# Mutating a Nanobody Against Thioredoxin

The target was thioredoxin, a small redox protein with an active-site cysteine pair. The binding site covered the tryptophan beside that pair and the surrounding loops.

Target sequence: MSEDQQAYHVVCPHCQATNRVPAARLSAAPNCGKCSKPILTGTPHELNAQTVNKVIQKNDVLTIVDFWASWCQPCLMMAPEFKTAASQLPQVVFAKVQTDKYEQAAAPYNIRSLPTMVAFRNGKEVARQSGALPSNQIVQWVQSLKA

Starting nanobody: QVQLQESGGGLVQAGGSLTLSCAVSGLISSIRVTGWFRQAPGKEREFVAAISSSGRNTYYTDSVKGRFTISRDNAKNTVFLQMNSLKPEDTAVYYCAAARDTYSGGYSYLSYEIYWGQGTQVTVSS

This is the structural model for those sequences.
């Protein structure tokens, strides 16, 4: 398959090992080569102060990070929509950072409103979207970034 | 459109107390949460505490629970942070922040836009 020649680096959400995943397998729930657990499950995973930098910097697959806080009602409204969007785009990494719990993890990204989704590719921010969106609009936004 | 004026910072010995105040003015009708962040030298800004506009919900970062109390006086549009049992690690510039409901693009883009004060220095000597 021609897609087997293109591969992406994906940090395991369980053990933090960096995995090389062929493009053709991104949607097939590939397992981590170190810990054997699934690494692209179509669900958002939570980042903390120790994991956020590695995930953003080492993933070269499109990675969407939801910055949110427990005191932010629009953030709470978006949470199920973000989860639904993740399930529809298993080839994209969806992750969350709780800014009132992991205070230092969010500071480098200059978050001025909540919720804010930031899209990363190859360790670099490529887009951001402020405000709570329904899942179909999250999916549409993420798909616009696949160029 | 939202102005935040902090006061009450200063120098205090470890174990002491300070009360910070934040007067909120301007377009206050859509403010949902007001609170405090702090930034220590060489560190990134971090959340400290917040209180809802109704006063019914309060939020604290773990390192200040039991020592700091956030409160509000709605008649004066003022939020207070009572800081007790202060430690040298609490030394920072303390910023008042307010989160206002905002909508863009109609019903789909509800967010909290965050407004910041100028900051007030708190220094805790050992």
């Amino acid at each position: 398959m021609s897609e087997d020649q293109q591969a992406y680096h994906v940090v395991c959400p369980h053990c933090q090992a960096t995995n090389r995943v062929p493009a053709a397998r991104l949607s097939a729930a590939p397992n981590c080569g170190k810990c054997s657990k699934p690494i692209l499950t179509g669900t958002p995973h939570e980042l903390n102060a120790q994991t956020v930098n590695k995930v953003i910097q080492k993933n070269d697959v499109l990675t969407i990070v939801d910055f949110w806080a427990s005191w932010c009602q629009p953030c709470l409204m978006m949470a199920p929509e973000f989860k639904t969007a993740a399930s529809q785009l298993p080839q994209v990494v969806f992750a969350k950072v709780q800014t009132d719990k992991y205070e230092q993890a969010a500071a480098p990204y200059n978050i001025r409103s909540l919720p804010t989704m930031v899209a990363f590719r190859n360790g670099k921010e490529v887009a951001r979207q402020s405000g709570a969106l329904p899942s179909n609009q999250i999916v549409q936004w993420v798909q616009s970034l696949k160029a | 459109q939202v102005q935040l004026q902090e006061s009450g910072g200063g120098l205090v010995q470890a174990g002491g107390s300070l009360t910070l105040s934040c007067a909120v003015s301007g377009l206050i009708s859509s403010i949902r949460v007001t609170g405090w962040f702090r930034q220590a030298p060489g560190k990134e800004r971090e959340f400290v505490a917040a209180i809802s506009s109704s006063g019914r919900n309060t939020y604290y970062t773990d390192s200040v629970k039991g020592r700091f109390t956030i409160s509000r006086d709605n008649a004066k549009n003022t939020v207070f942070l009572q800081m007790n049992s202060l430690k040298p690690e609490d030394t920072a510039v303390y910023y008042c922040a307010a989160a206002r409901d905002t909508y863009s693009g109609g019903y789909s883009y509800l967010s909290y836009e965050i407004y910041w004060g100028q900051g007030t220095q708190v220094t805790v000597s050992s």

Numbering runs sequentially along each chain, without an antibody scheme. All structures and outcomes were model predictions, so experiments might show something different. Each design was built from and compared with the reference, the best design so far.

## 1. D101E and S104A

For the binder carrying D101E and S104A, predicted association was favored over the starting nanobody. Both mutations lay in CDR3. Position 101 made no lasting contact either way, whereas A104 gained packing against target S130, a plausible source of the improvement. Both were carried forward.

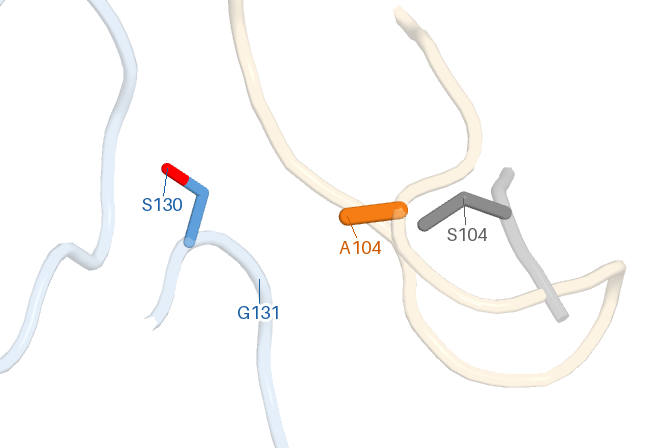
S104A beside target S130 and G131, with the old side chain gray, the new one orange and target residues blue. Here and below, any dashes link polar atoms that lie close in one sampled model; only those that persist from model to model count as bonds in the text.

## 2. Y59G and S111Q

Y59G and S111Q brought a computed loss in complex formation. In CDR3, Q111 gained a hydrogen bond to target S113, but in CDR2, G59 gave up the tyrosine's packing against target S70 and W71. Binder Y109 also stopped packing against target Q137. The losses apparently outweighed the new bond.

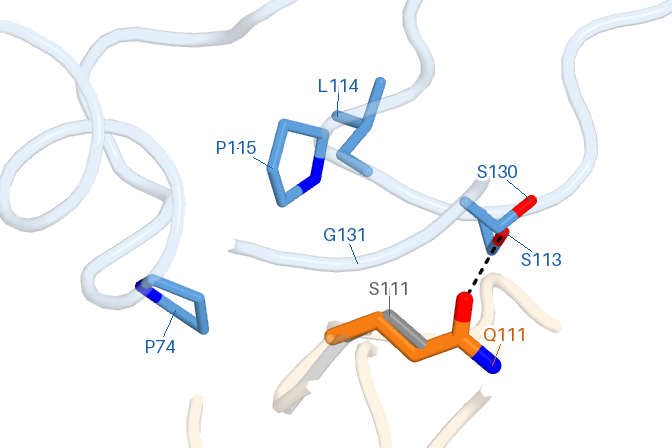
S111Q near target S113, L114 and P115.

## 3. Y59L and Y109D

Compared with the reference, Y59L and Y109D produced far looser predicted binding. No reliable pose emerged. CDR3's Y109 had rested against target L133 and P134 and hydrogen-bonded to Q137; a short, charged aspartate probably suited that largely nonpolar patch poorly.

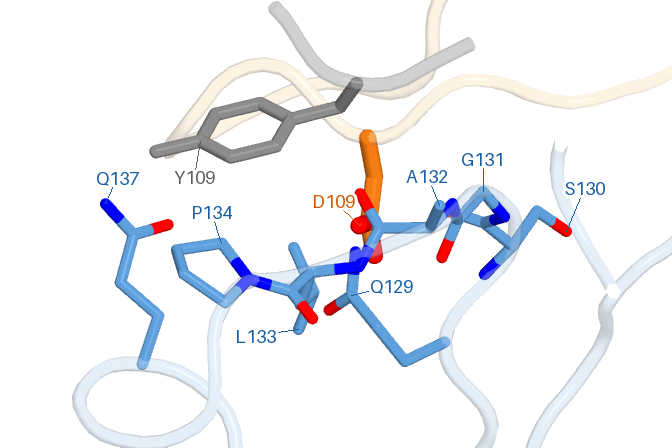
Y109D laid onto the reference pose, near target L133, P134 and Q137.

## 4. A50L and Y109M

With A50L and Y109M, modelled association was strongly disfavored. The binder could not be placed with confidence. CDR2's A50 had grazed target W71, so leucine may have crowded it, while methionine lacked Y109's ring and hydroxyl.

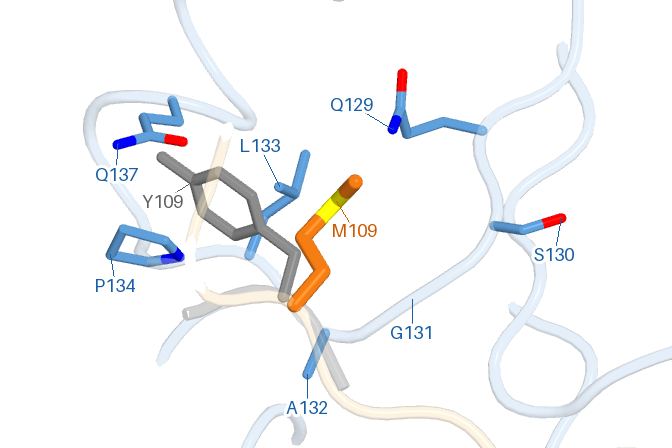
Y109M beside target L133, P134 and Q137.

## 5. V33I, Y109D and Y112S

The predicted consequence of V33I, Y109D and Y112S was a large loss in binding. In the reference, CDR1's V33 touched target W71, and CDR3's Y112 lay against target W71, C72 and P74. Removing both tyrosine rings probably cost considerable packing, though no dependable pose confirmed this.

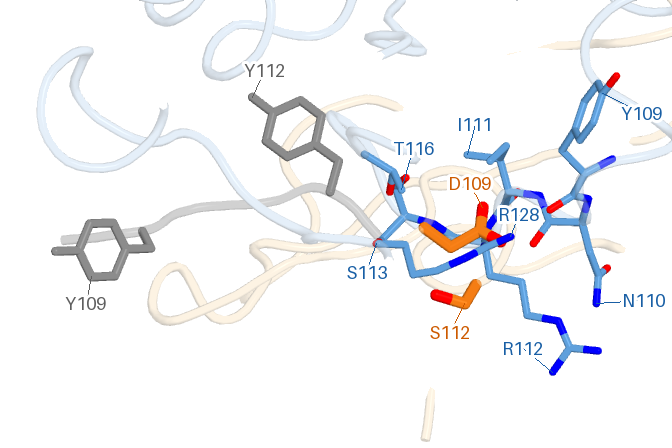
Binder Y112S and Y109D laid onto the reference pose, with target I111, R112 and S113.

## 6. S108G and L110Q

S108G and L110Q produced tighter predicted binding than the reference. Within CDR3, G108 lost serine's faint contact with target A132. Q110, like leucine, packed against target P74 and formed a backbone hydrogen bond with A132. These contacts did not explain the gain. This design became the reference.

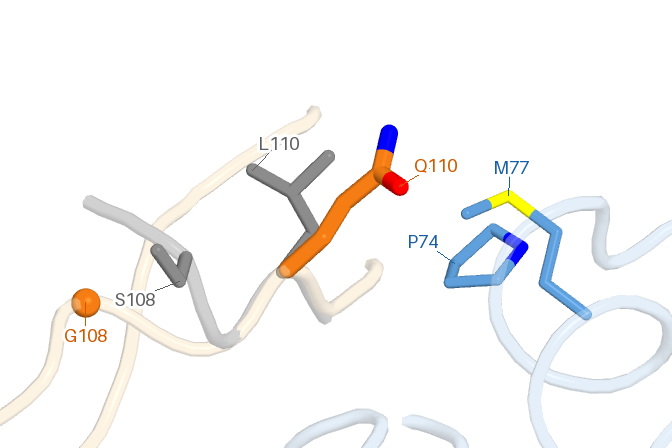
L110Q and S108G, with target P74 and M77.

## 7. Y59V and Y107R

For the binder carrying Y59V and Y107R, computed association was heavily disfavored. V59 lost the packing against target S70 and W71, perhaps for lack of reach. In CDR3, R107 lost a glancing contact with target Q137, and the binder shifted.

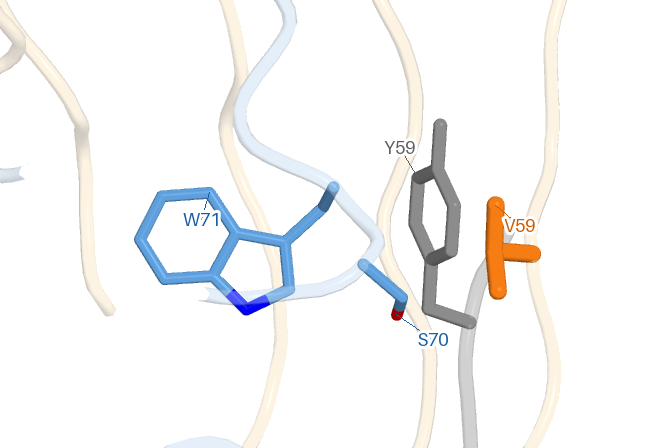
Y59V beside target S70 and W71.

## 8. A50T and E113D

A50T and E113D led to a large predicted loss in complex formation. A50 had packed against target W71, while CDR3's E113 had only brushed target R112 and S113. As in design 4, a larger residue at position 50 may have fitted poorly, but the pose was too uncertain to tell.

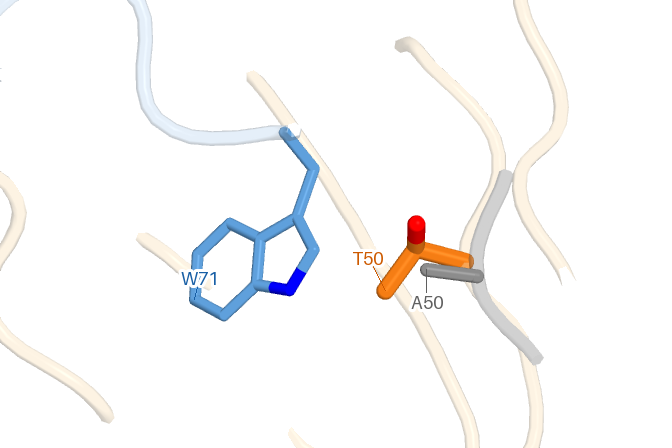
A50T beside target W71.

## 9. Y109M and Y112L

Y109M and Y112L gave much looser modelled binding than the reference. The pose moved, although L112 retained the tyrosine's partners. M109 kept target L133 but lost G131, P134 and the hydrogen bond to Q137, suggesting that a flexible hydrophobic chain could not replace tyrosine there.

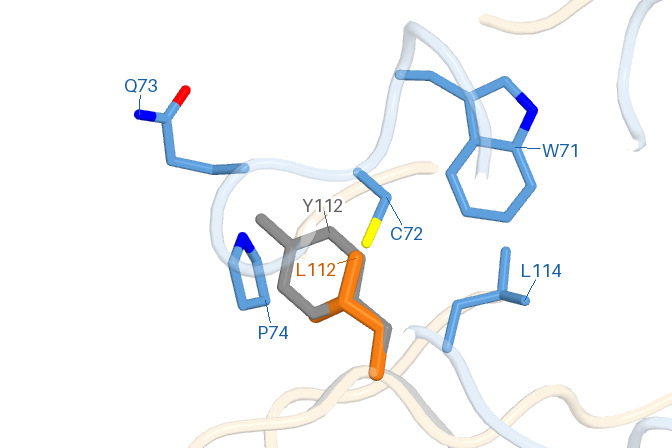
Y112L near target W71, C72 and P74.

## 10. S111T and Y112W

With S111T and Y112W, predicted association was strongly disfavored. In an altered pose, T111 made no stable contact, and W112 left target W71, C72 and P74 for a patch including M77, M78 and L133. Backbone hydrogen bonds to target L114 and R112 disappeared, though W112 gained one to the A132 backbone. Tryptophan may have been too bulky for the original site.

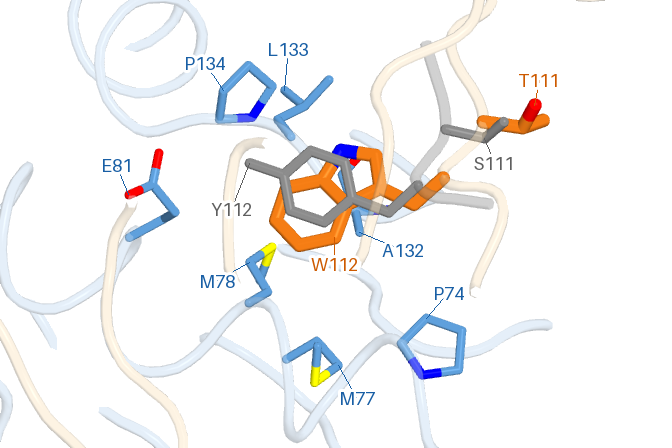
Y112W and S111T near target M77, M78 and L133, with the old binder laid onto the new pose.

## 11. Y59D and S111M

The computed effect of Y59D and S111M was a steep loss in binding. M111 gained packing against target S113 and S130, but D59 lost target W71 and only skimmed S70. The binder moved, and its Y109 lost the hydrogen bond to target Q137. Again, added contact at position 111 apparently could not compensate.

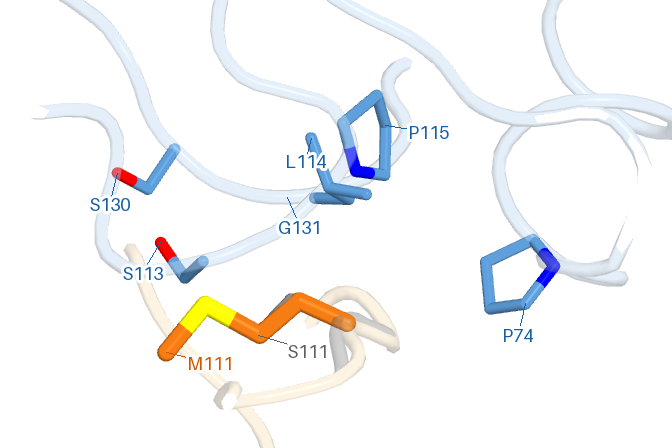
S111M near target S113 and S130.

## 12. V33Y and Y112I

V33Y and Y112I produced far weaker predicted binding than the reference. No trustworthy pose resulted. Both original residues had touched target W71, so enlarging one and removing the other's ring may have spoiled the fit around it.

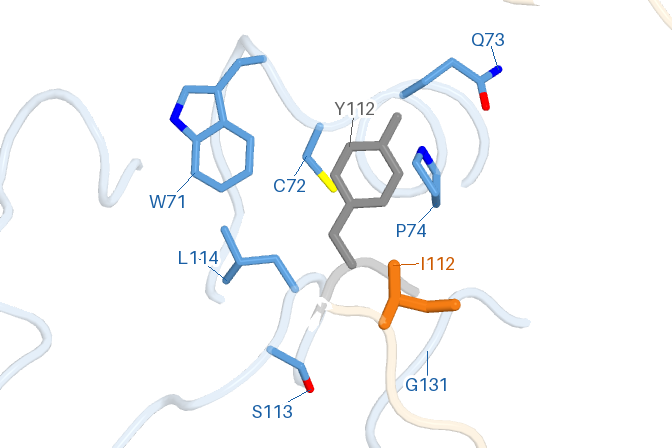
Y112I near target W71, C72 and P74.

## 13. Y107N, Q110L and S111A

For the binder carrying Y107N, Q110L and S111A, modelled association was favored over the reference. N107 and A111 touched the target only lightly, and the restored L110 kept glutamine's contacts. Binder Y109 gained packing against target A132, so CDR3 may have settled more snugly, though no single mutation could be credited. All three were carried forward.

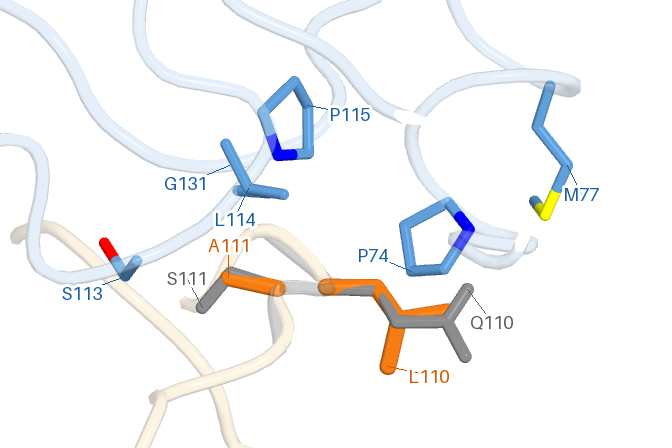
Q110L and S111A near target P74, L114 and G131.

## 14. Y59N and Y109F

Y59N and Y109F caused a large predicted loss in complex formation. N59 traded packing against target W71 for a hydrogen bond to S70. F109, lacking the hydroxyl, still touched target Q137 but lost that hydrogen bond and the P134 contact. The pose changed, and binder V33 also left target W71.

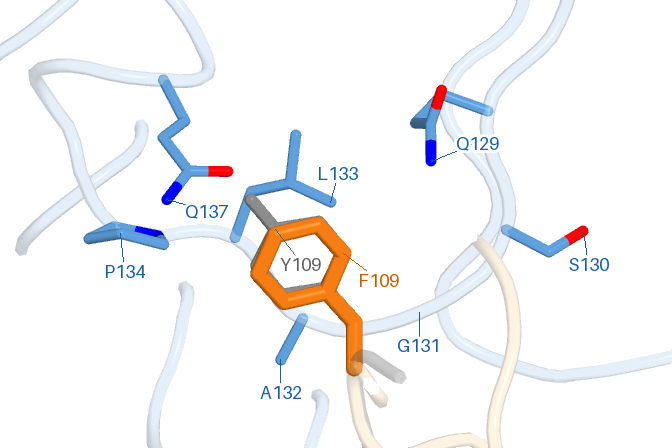
Y109F beside target L133, P134 and Q137.

## 15. A111S and Y112W

Compared with the reference, A111S and Y112W produced much looser computed binding. The pose was unreliable. Earlier references had tolerated S111, so the likelier cause was tryptophan fitting poorly where Y112 had met target W71, C72 and P74.

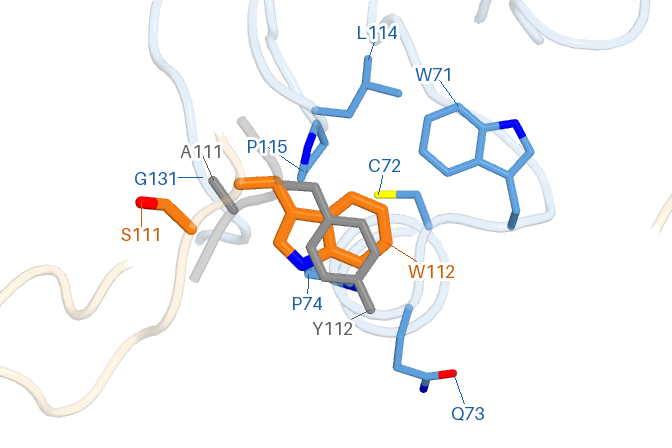
Y112W and A111S laid onto the reference pose, near target W71, C72 and P74.

## What the predictions favored

Design 13 was best overall, with a confidently modelled interface and far better predicted binding than the start. It carried D101E, S104A, Y107N, S108G and S111A.

Final sequence: QVQLQESGGGLVQAGGSLTLSCAVSGLISSIRVTGWFRQAPGKEREFVAAISSSGRNTYYTDSVKGRFTISRDNAKNTVFLQMNSLKPEDTAVYYCAAARETYAGGNGYLAYEIYWGQGTQVTVSS

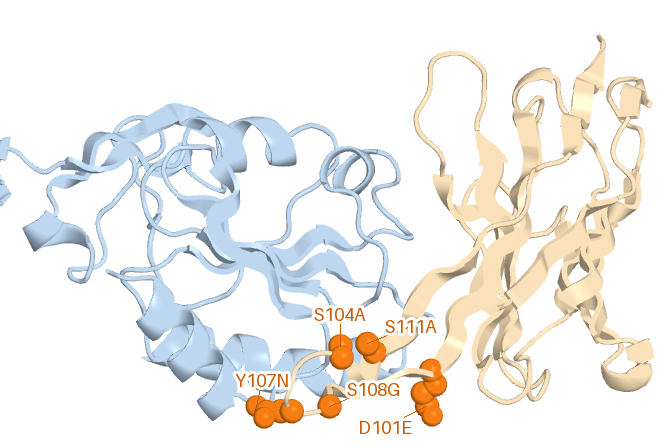
The final complex, with the target pale blue, the binder pale orange and side chains differing from the start as orange spheres.

The predictions favored surrounding target W71 with binder V33, F47, a small A50, Y59, Y112 and I114. Binder L110, Y112 and I114 formed backbone hydrogen bonds with target A132, L114 and R112, respectively, while Y109 covered target G131 through P134 and hydrogen-bonded to Q137. Framework E44 added packing against target Q104 and A107.

Gains came from CDR3 changes around this core, with small side chains at 104, 108 and 111 and either leucine or glutamine at 110. Mutations always came in groups, so individual effects remained inferences. Within that limit, the predictions favored keeping tyrosine at binder positions 59, 109 and 112 and avoiding extra bulk at 33, 50 and 111.